Interviewer: The target is an HPt domain-containing protein from Gemmobacter.

Target sequence: MFGWFRIEGFLMDLLDTSVIDDVRDALGDDAYLGFVRRMLSEMRGLGPVLTGLQGDPEALAQAAHRAAGSAVSVGASGLHGRLKAIEDSARAGGDCSALVGGLDAEIDATEAAIGALLA

Starting binder: DRSSRDEERRIFRYMLKTLKEARQILKEYRRRSGDDGDDEAAEEAREQILIEAAFLFFNFFFYW

The predicted pose of the binder on its target:
Amino acid sequence: MFGWFRIEGFLMDLLDTSVIDDVRDALGDDAYLGFVRRMLSEMRGLGPVLTGLQGDPEALAQAAHRAAGSAVSVGASGLHGRLKAIEDSARAGGDCSALVGGLDAEIDATEAAIGALLA
Amino acid sequence: DRSSRDEERRIFRYMLKTLKEARQILKEYRRRSGDDGDDEAAEEAREQILIEAAFLFFNFFFYW
């Protein structure tokens, strides 16, 4: 359990503000906001894609793994956790339907939270 | 793997450092060209270059 035991608040946290601050410092706020919008827009198509991959666990896990990396890059710790859970469930042969079903709502909440943070 | 998380953080920070340097180079290039207009189009173009670089950089790194 690498570092998981120290995240208390933590199932409901959408954002890692330390990561966000680092990326904002590198890009500036305007470019950061554009980067976030593009990454989350790419992720919005994932629900149907992941649902369609339910018969191919390795492809499902790989798609979730890549998306989890995208979530890290924008500081979306909540999305990262959901996508990692999808990846882990896929590799274990589990049913990740509920996790996938919540994905778009969490993407919407993440975009709103980042927008409010930058406002 | 306990060492791989540290390596991922290190690579992520290196990517951010590279992007920050690219941003600075773009700002200095315009200054040296003697363009006395910091017009909105030039600033927007610089932002789009950074957005594209960040998008490609992070997608390339995590696409394995």

Designer: Every structure and binding outcome here comes from computation, not experiment.

Interviewer: What happens with the binder mutations p.Ile51Tyr + p.Tyr63Asp?

Designer: Ile51 rests against target Ala31 and Gly34, and Tyr63 against target Arg66. Predicted binding is much weaker, with no reliable placement of the binder. Tyrosine may be too bulky so close to the target helix. The start remains the parent sequence, which only an improvement replaces.

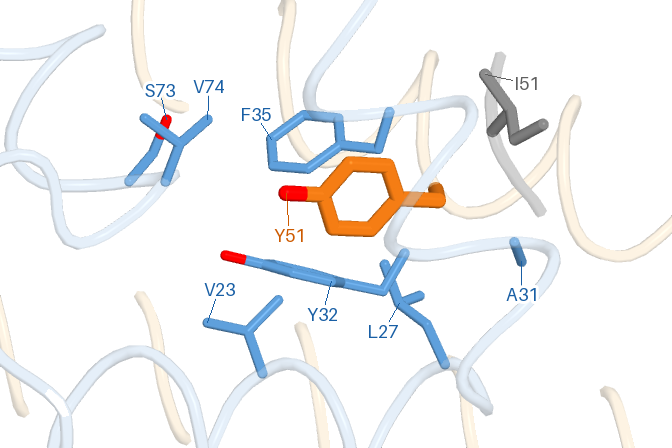
Mutation p.Ile51Tyr overlaid on the parent pose near target Ala31 and Phe35, with the old side chain gray, the new orange and target residues blue. In every panel, a dashed line is a polar contact in that particular model; a bond that most other predictions lack is treated as absent in the text.

Interviewer: And p.Glu52Arg + p.Phe58Leu?

Designer: Glu52 forms a salt bridge with target Arg38, while Phe58 meets target Phe35 and Ser73. This mutant has far weaker predicted binding and an uncertain pose. Charge repulsion and lost aromatic packing could both contribute.

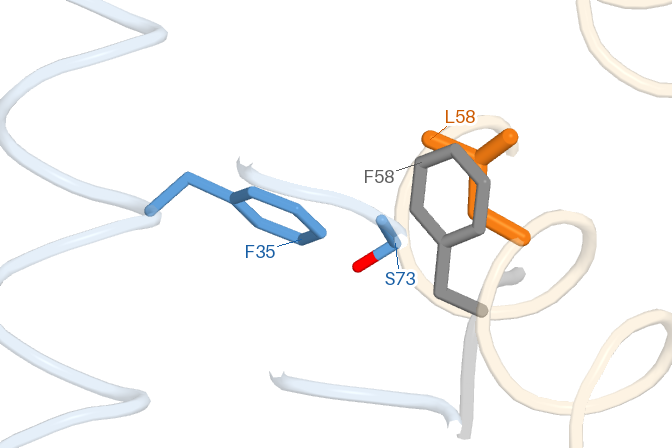
Mutation p.Phe58Leu beside target Phe35 and Ser73.

Interviewer: What about p.Leu19Ile + p.Lys20Ala + p.Arg23Glu + p.Ile51His?

Designer: Leu19 and Arg23 touch target Leu27, Lys20 pairs with target Asp25, and Ile51 covers target Ala31. Predicted binding becomes much weaker. No dependable pose emerges, but removing a salt bridge while disturbing hydrophobic contacts is plausibly costly.

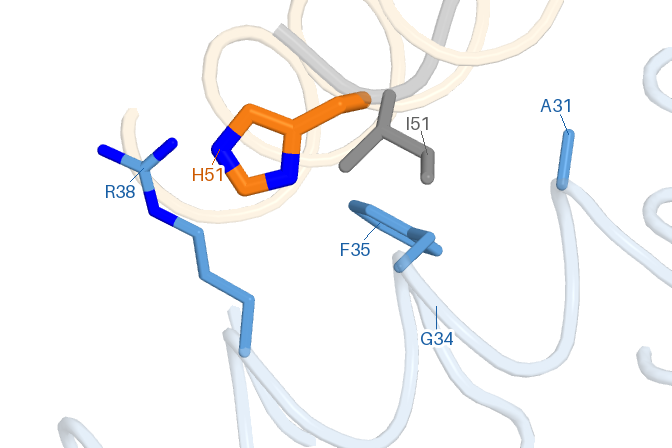
Overlay of p.Ile51His near target Ala31 and Gly34.

Interviewer: How does p.Leu19Tyr + p.Phe55Tyr + p.Phe62Glu + p.Trp64His fare?

Designer: Phe55 spans target Arg38, Met39 and Glu42. Leu19, Phe62 and Trp64 meet target Leu27, Gly69 and His65, respectively. Binding is predicted to be far weaker, and without a trustworthy pose, no single mutation can be blamed.

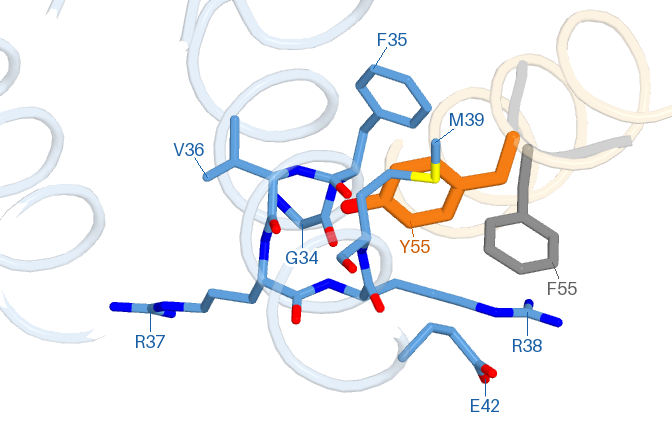
Overlay of p.Phe55Tyr near target Arg38, Met39 and Glu42.

Interviewer: And p.Leu16Ile + p.Leu19Asn?

Designer: Leu16 sits among target Asp22, Val23 and Ala26, and Leu19 on target Leu27. Much weaker predicted binding follows, with the placement unresolved. Isoleucine branches nearer the backbone and asparagine is polar, so either might spoil the fit.

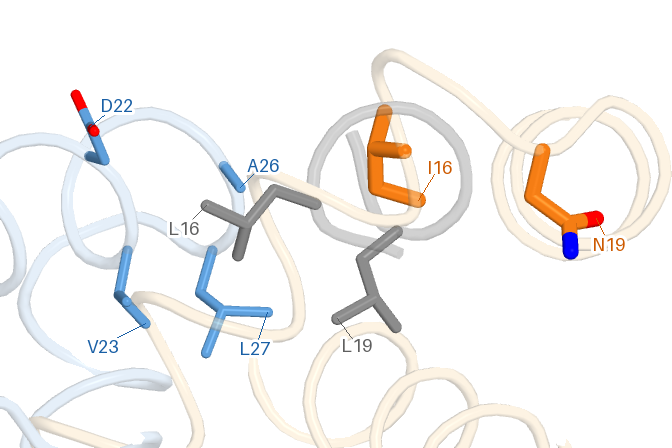
Overlay of p.Leu16Ile + p.Leu19Asn near target Val23, Ala26 and Leu27.

Interviewer: What does p.Glu52Asp + p.Trp64Gln do?

Designer: Glu52 pairs with target Arg38, and Trp64 leans on target His65. Predicted binding is about the same, so neither mutation is kept. Aspartate preserves the salt bridge, while glutamine makes no lasting contact, suggesting that a shorter acid suffices and the tryptophan is dispensable.

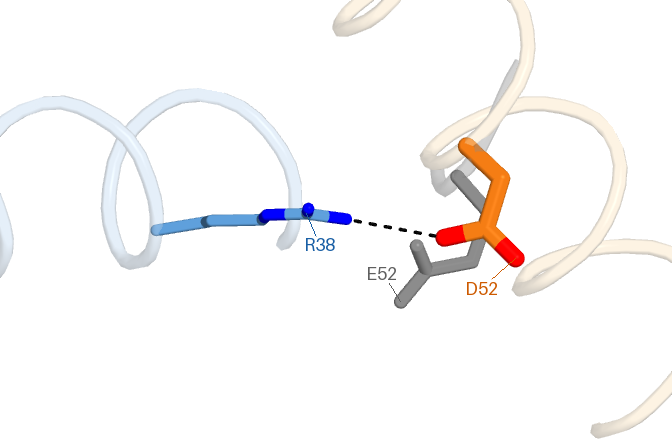
Mutation p.Glu52Asp beside target Arg38.

Interviewer: What about p.Arg13His + p.Ile51Trp?

Designer: Arg13 has no stable target partner, whereas Ile51 faces target Ala31 and Gly34. Predicted binding is far weaker, with no convincing pose. Such small residues let helices approach closely, probably leaving little room for tryptophan.

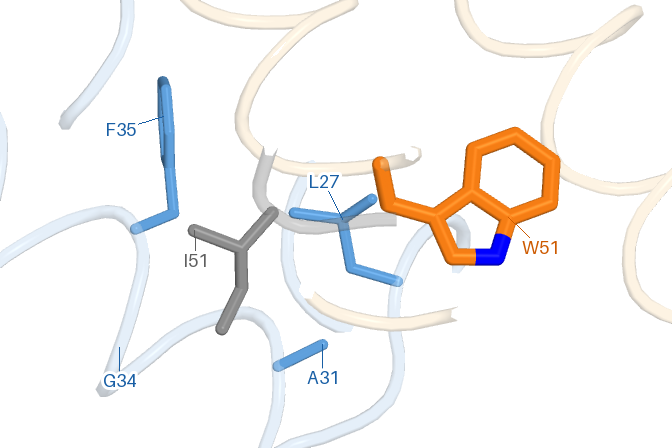
Overlay of p.Ile51Trp near target Ala31, Gly34 and Phe35.

Interviewer: And p.Asp1Met + p.Leu16Trp + p.Glu47Tyr + p.Ile51Asn?

Designer: Asp1 makes no regular target contact. Leu16, Glu47 and Ile51 touch target Val23, Asp30 and Ala31, respectively. The prediction is much weaker binding, without a settled pose. Crowding at binder position 16 and polarity at 51 are possible causes.

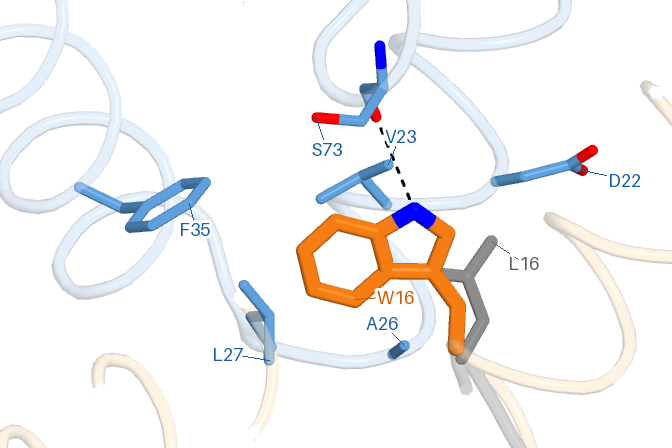
Mutation p.Leu16Trp near target Asp22, Val23 and Ala26.

Interviewer: How about p.Leu19Met + p.Phe62Leu?

Designer: Leu19 contacts target Leu27, and Phe62 lies over target Gly69. Predicted binding is weaker, though the drop is less severe, and the pose is uncertain. Both replacements are hydrophobic, so shape probably matters too.

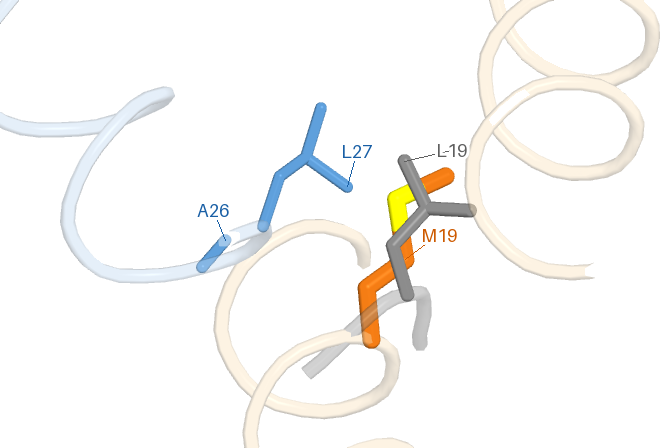
Mutation p.Leu19Met beside target Ala26 and Leu27.

Interviewer: What comes of p.Asp1Gly + p.Arg5Gln + p.Leu50Asn + p.Ala54Leu?

Designer: Asp1 and Arg5 lack steady target partners. Leu50 touches target Ala31, and Ala54 nestles against target Leu27 and Phe35. Predicted binding is far weaker, with no reliable arrangement. Leucine may overfill alanine's space, and asparagine may sacrifice hydrophobic contact.

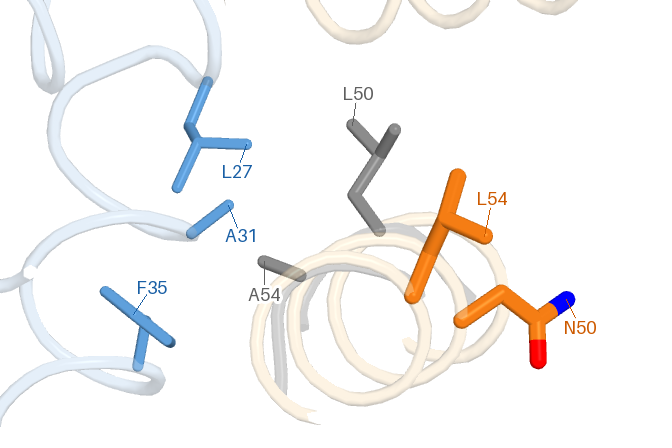
Overlay of p.Leu50Asn + p.Ala54Leu near target Leu27, Ala31 and Phe35.

Interviewer: And p.Leu16Lys + p.Phe55Lys?

Designer: Leu16 touches target Asp22, Val23 and Ala26, and Phe55 target Arg38, Met39 and Glu42. Modelled binding is much weaker and the placement unclear. Although each patch includes an acid, lysine probably cannot replace the nonpolar packing.

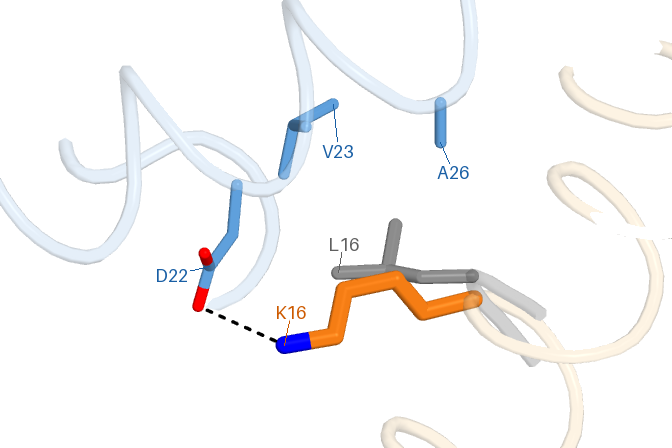
Mutation p.Leu16Lys near target Asp22, Val23 and Ala26.

Interviewer: What about p.Ala54Gly + p.Phe62Met?

Designer: Ala54 meets target Leu27 and Phe35, and Phe62 covers target Gly69. Far weaker binding is predicted, with no dependable pose. Glycine removes a methyl group and tends to loosen helices, while methionine lacks a flat ring; either could matter.

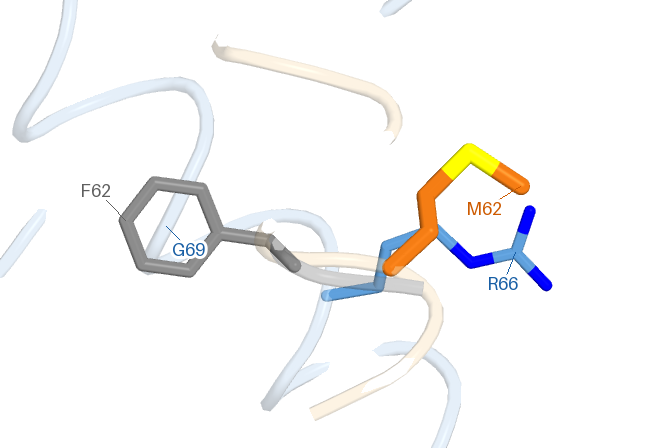
Overlay of p.Phe62Met near target Arg66 and Gly69.

Interviewer: How does p.Arg2Gln + p.Phe55Tyr fare?

Designer: Arg2 only grazes target Phe2, while Phe55 lies across target Arg38, Met39 and Glu42. Predicted binding is essentially unchanged, and the parent sequence stays. Glutamine finds no steady partner; tyrosine retains the packing and adds a hydrogen bond to target Glu42. Tyrosine therefore seems tolerated, pointing to its companion mutations as the cause of the earlier loss.

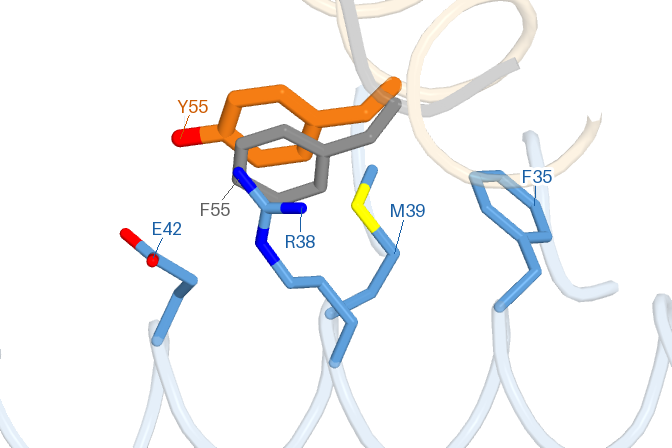
Mutation p.Phe55Tyr beside target Arg38, Met39 and Glu42.

Interviewer: And p.Met15Ile + p.Glu47Asp?

Designer: Met15 has no persistent target contact, and Glu47 presses against the like-charged target Asp30. Predicted binding is stronger, making this the parent sequence. Asp47 now touches target Ala31, though it stays near that same acid, and Ile15 gains no partner. The shorter acid may fit better, but the contacts do not clearly explain the gain.

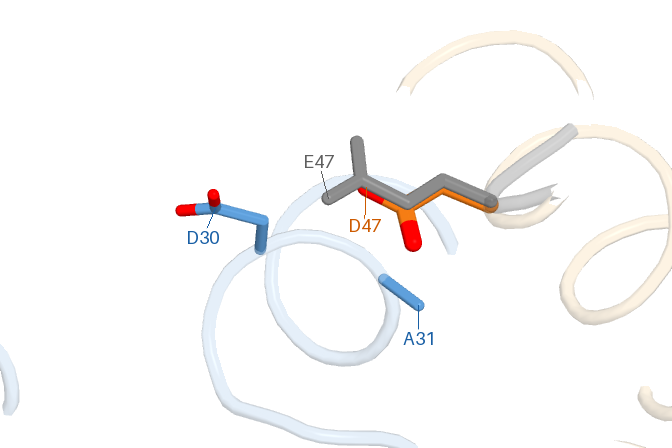
Mutation p.Glu47Asp beside target Asp30 and Ala31.

Interviewer: What happens with p.Phe55Tyr + p.Trp64Gln?

Designer: Phe55 still spans target Arg38, Met39 and Glu42, but Trp64 has no steady target contact in this parent sequence. The pair gives stronger predicted binding, and both are kept. Tyr55 adds its hydrogen bond to target Glu42, while Gln64 stays unengaged. That bond may help, yet each mutation appeared earlier in a neutral mutant, so the benefit seems to depend on context.

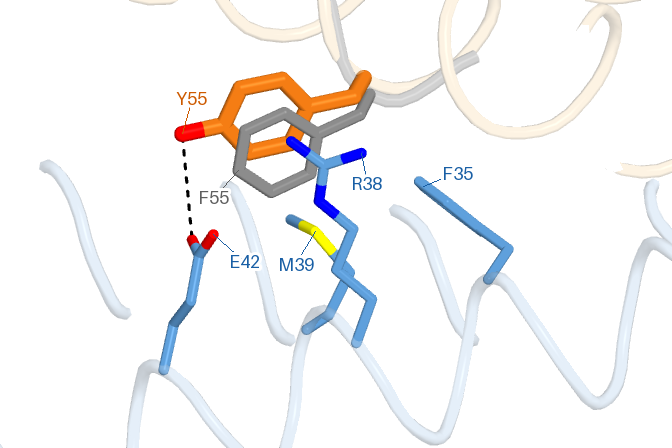
Mutation p.Phe55Tyr among target Phe35, Arg38, Met39 and Glu42.

Interviewer: And p.Arg5Pro + p.Ile51Val + p.Phe57Met + p.Tyr63Met?

Designer: Arg5 and Phe57 lack stable target contacts. Ile51 touches target Ala31, Gly34 and Phe35, and Tyr63 target Arg66. Predicted binding is stronger, so all four enter the parent sequence. Val51 keeps isoleucine's contacts. Met63 reaches target Met39, Arg66, Gly69 and Ser70, with a backbone hydrogen bond to that arginine, which also gains hydrogen bonds from binder Tyr55 and Asn59. Flexible methionine may let this region settle closer, though its contribution is not isolated.

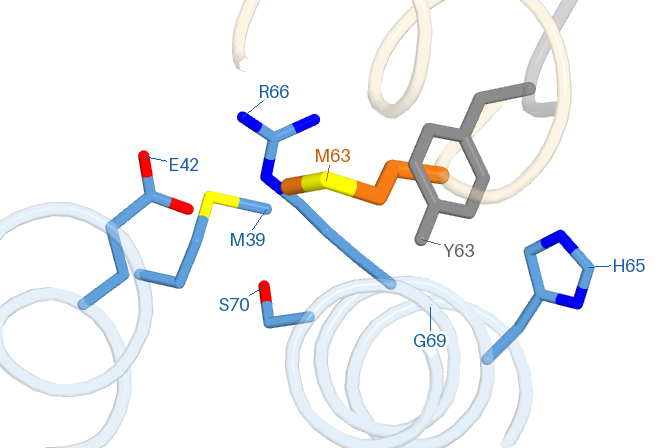
Mutation p.Tyr63Met among target Met39, Arg66, Gly69 and Ser70.

Interviewer: What about p.Lys20Phe + p.Glu52Arg + p.Tyr55Ile + p.Asn59Met?

Designer: Lys20 and Glu52 form salt bridges with target Asp25 and Arg38. Tyr55 hydrogen-bonds to target Glu42 and, like Asn59, to target Arg66. Predicted binding is much weaker, with no credible pose, probably because the replacements cannot sustain those polar pairings.

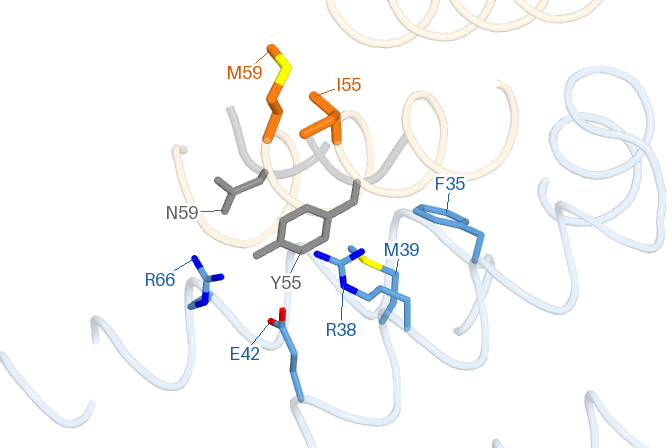
Overlay of p.Tyr55Ile + p.Asn59Met near target Arg38, Glu42 and Arg66.

Interviewer: Which design comes out best?

Designer: The one carrying p.Arg5Pro + p.Met15Ile + p.Glu47Asp + p.Ile51Val + p.Phe55Tyr + p.Phe57Met + p.Tyr63Met + p.Trp64Gln. Its predicted binding is far stronger than the start's, and its interface is modelled with confidence.

Its sequence: DRSSPDEERRIFRYILKTLKEARQILKEYRRRSGDDGDDEAAEEARDQILVEAAYLMFNFFFMQ

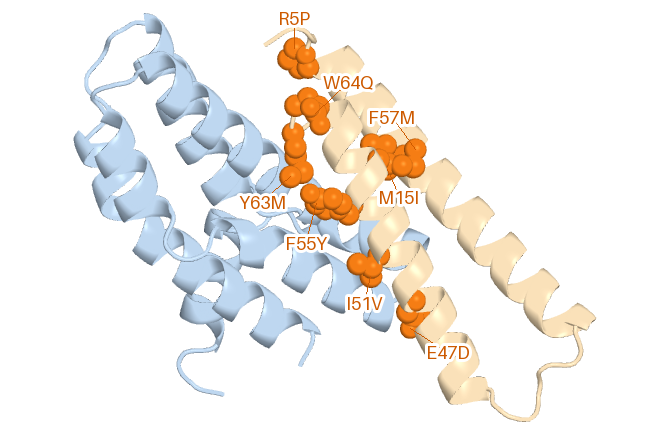
The final complex, with the target pale blue, the binder pale orange and side chains that differ from the start as orange spheres.

Interviewer: What does this target want from a binder?

Designer: The predictions favor a closely fitted hydrophobic face. On the binder's first helix, Phe12, Leu16 and Leu19 cover target Val19, Val23, Ala26 and Leu27. On the second, Leu50, valine or isoleucine at 51, a small Ala54 and aromatic Phe58 fit the surface around target Ala31 and Phe35. Farther along, binder Phe62 meets target Val72, and flexible Met63 lies between target Met39 and Ser70.

They also favor matched polar groups: a positive residue at binder position 20 for target Asp25, an acid at 52 for target Arg38, tyrosine at 55 for target Glu42 and Arg66, and asparagine at 59 for target Arg66.

They argue against bulky or polar residues at binder position 51, resizing Ala54, replacing Leu16 or Leu19, reversing the charge at 52, and removing the rings at 55, 58 or 62. Because these mutations all come in combinations, each warning is an inference.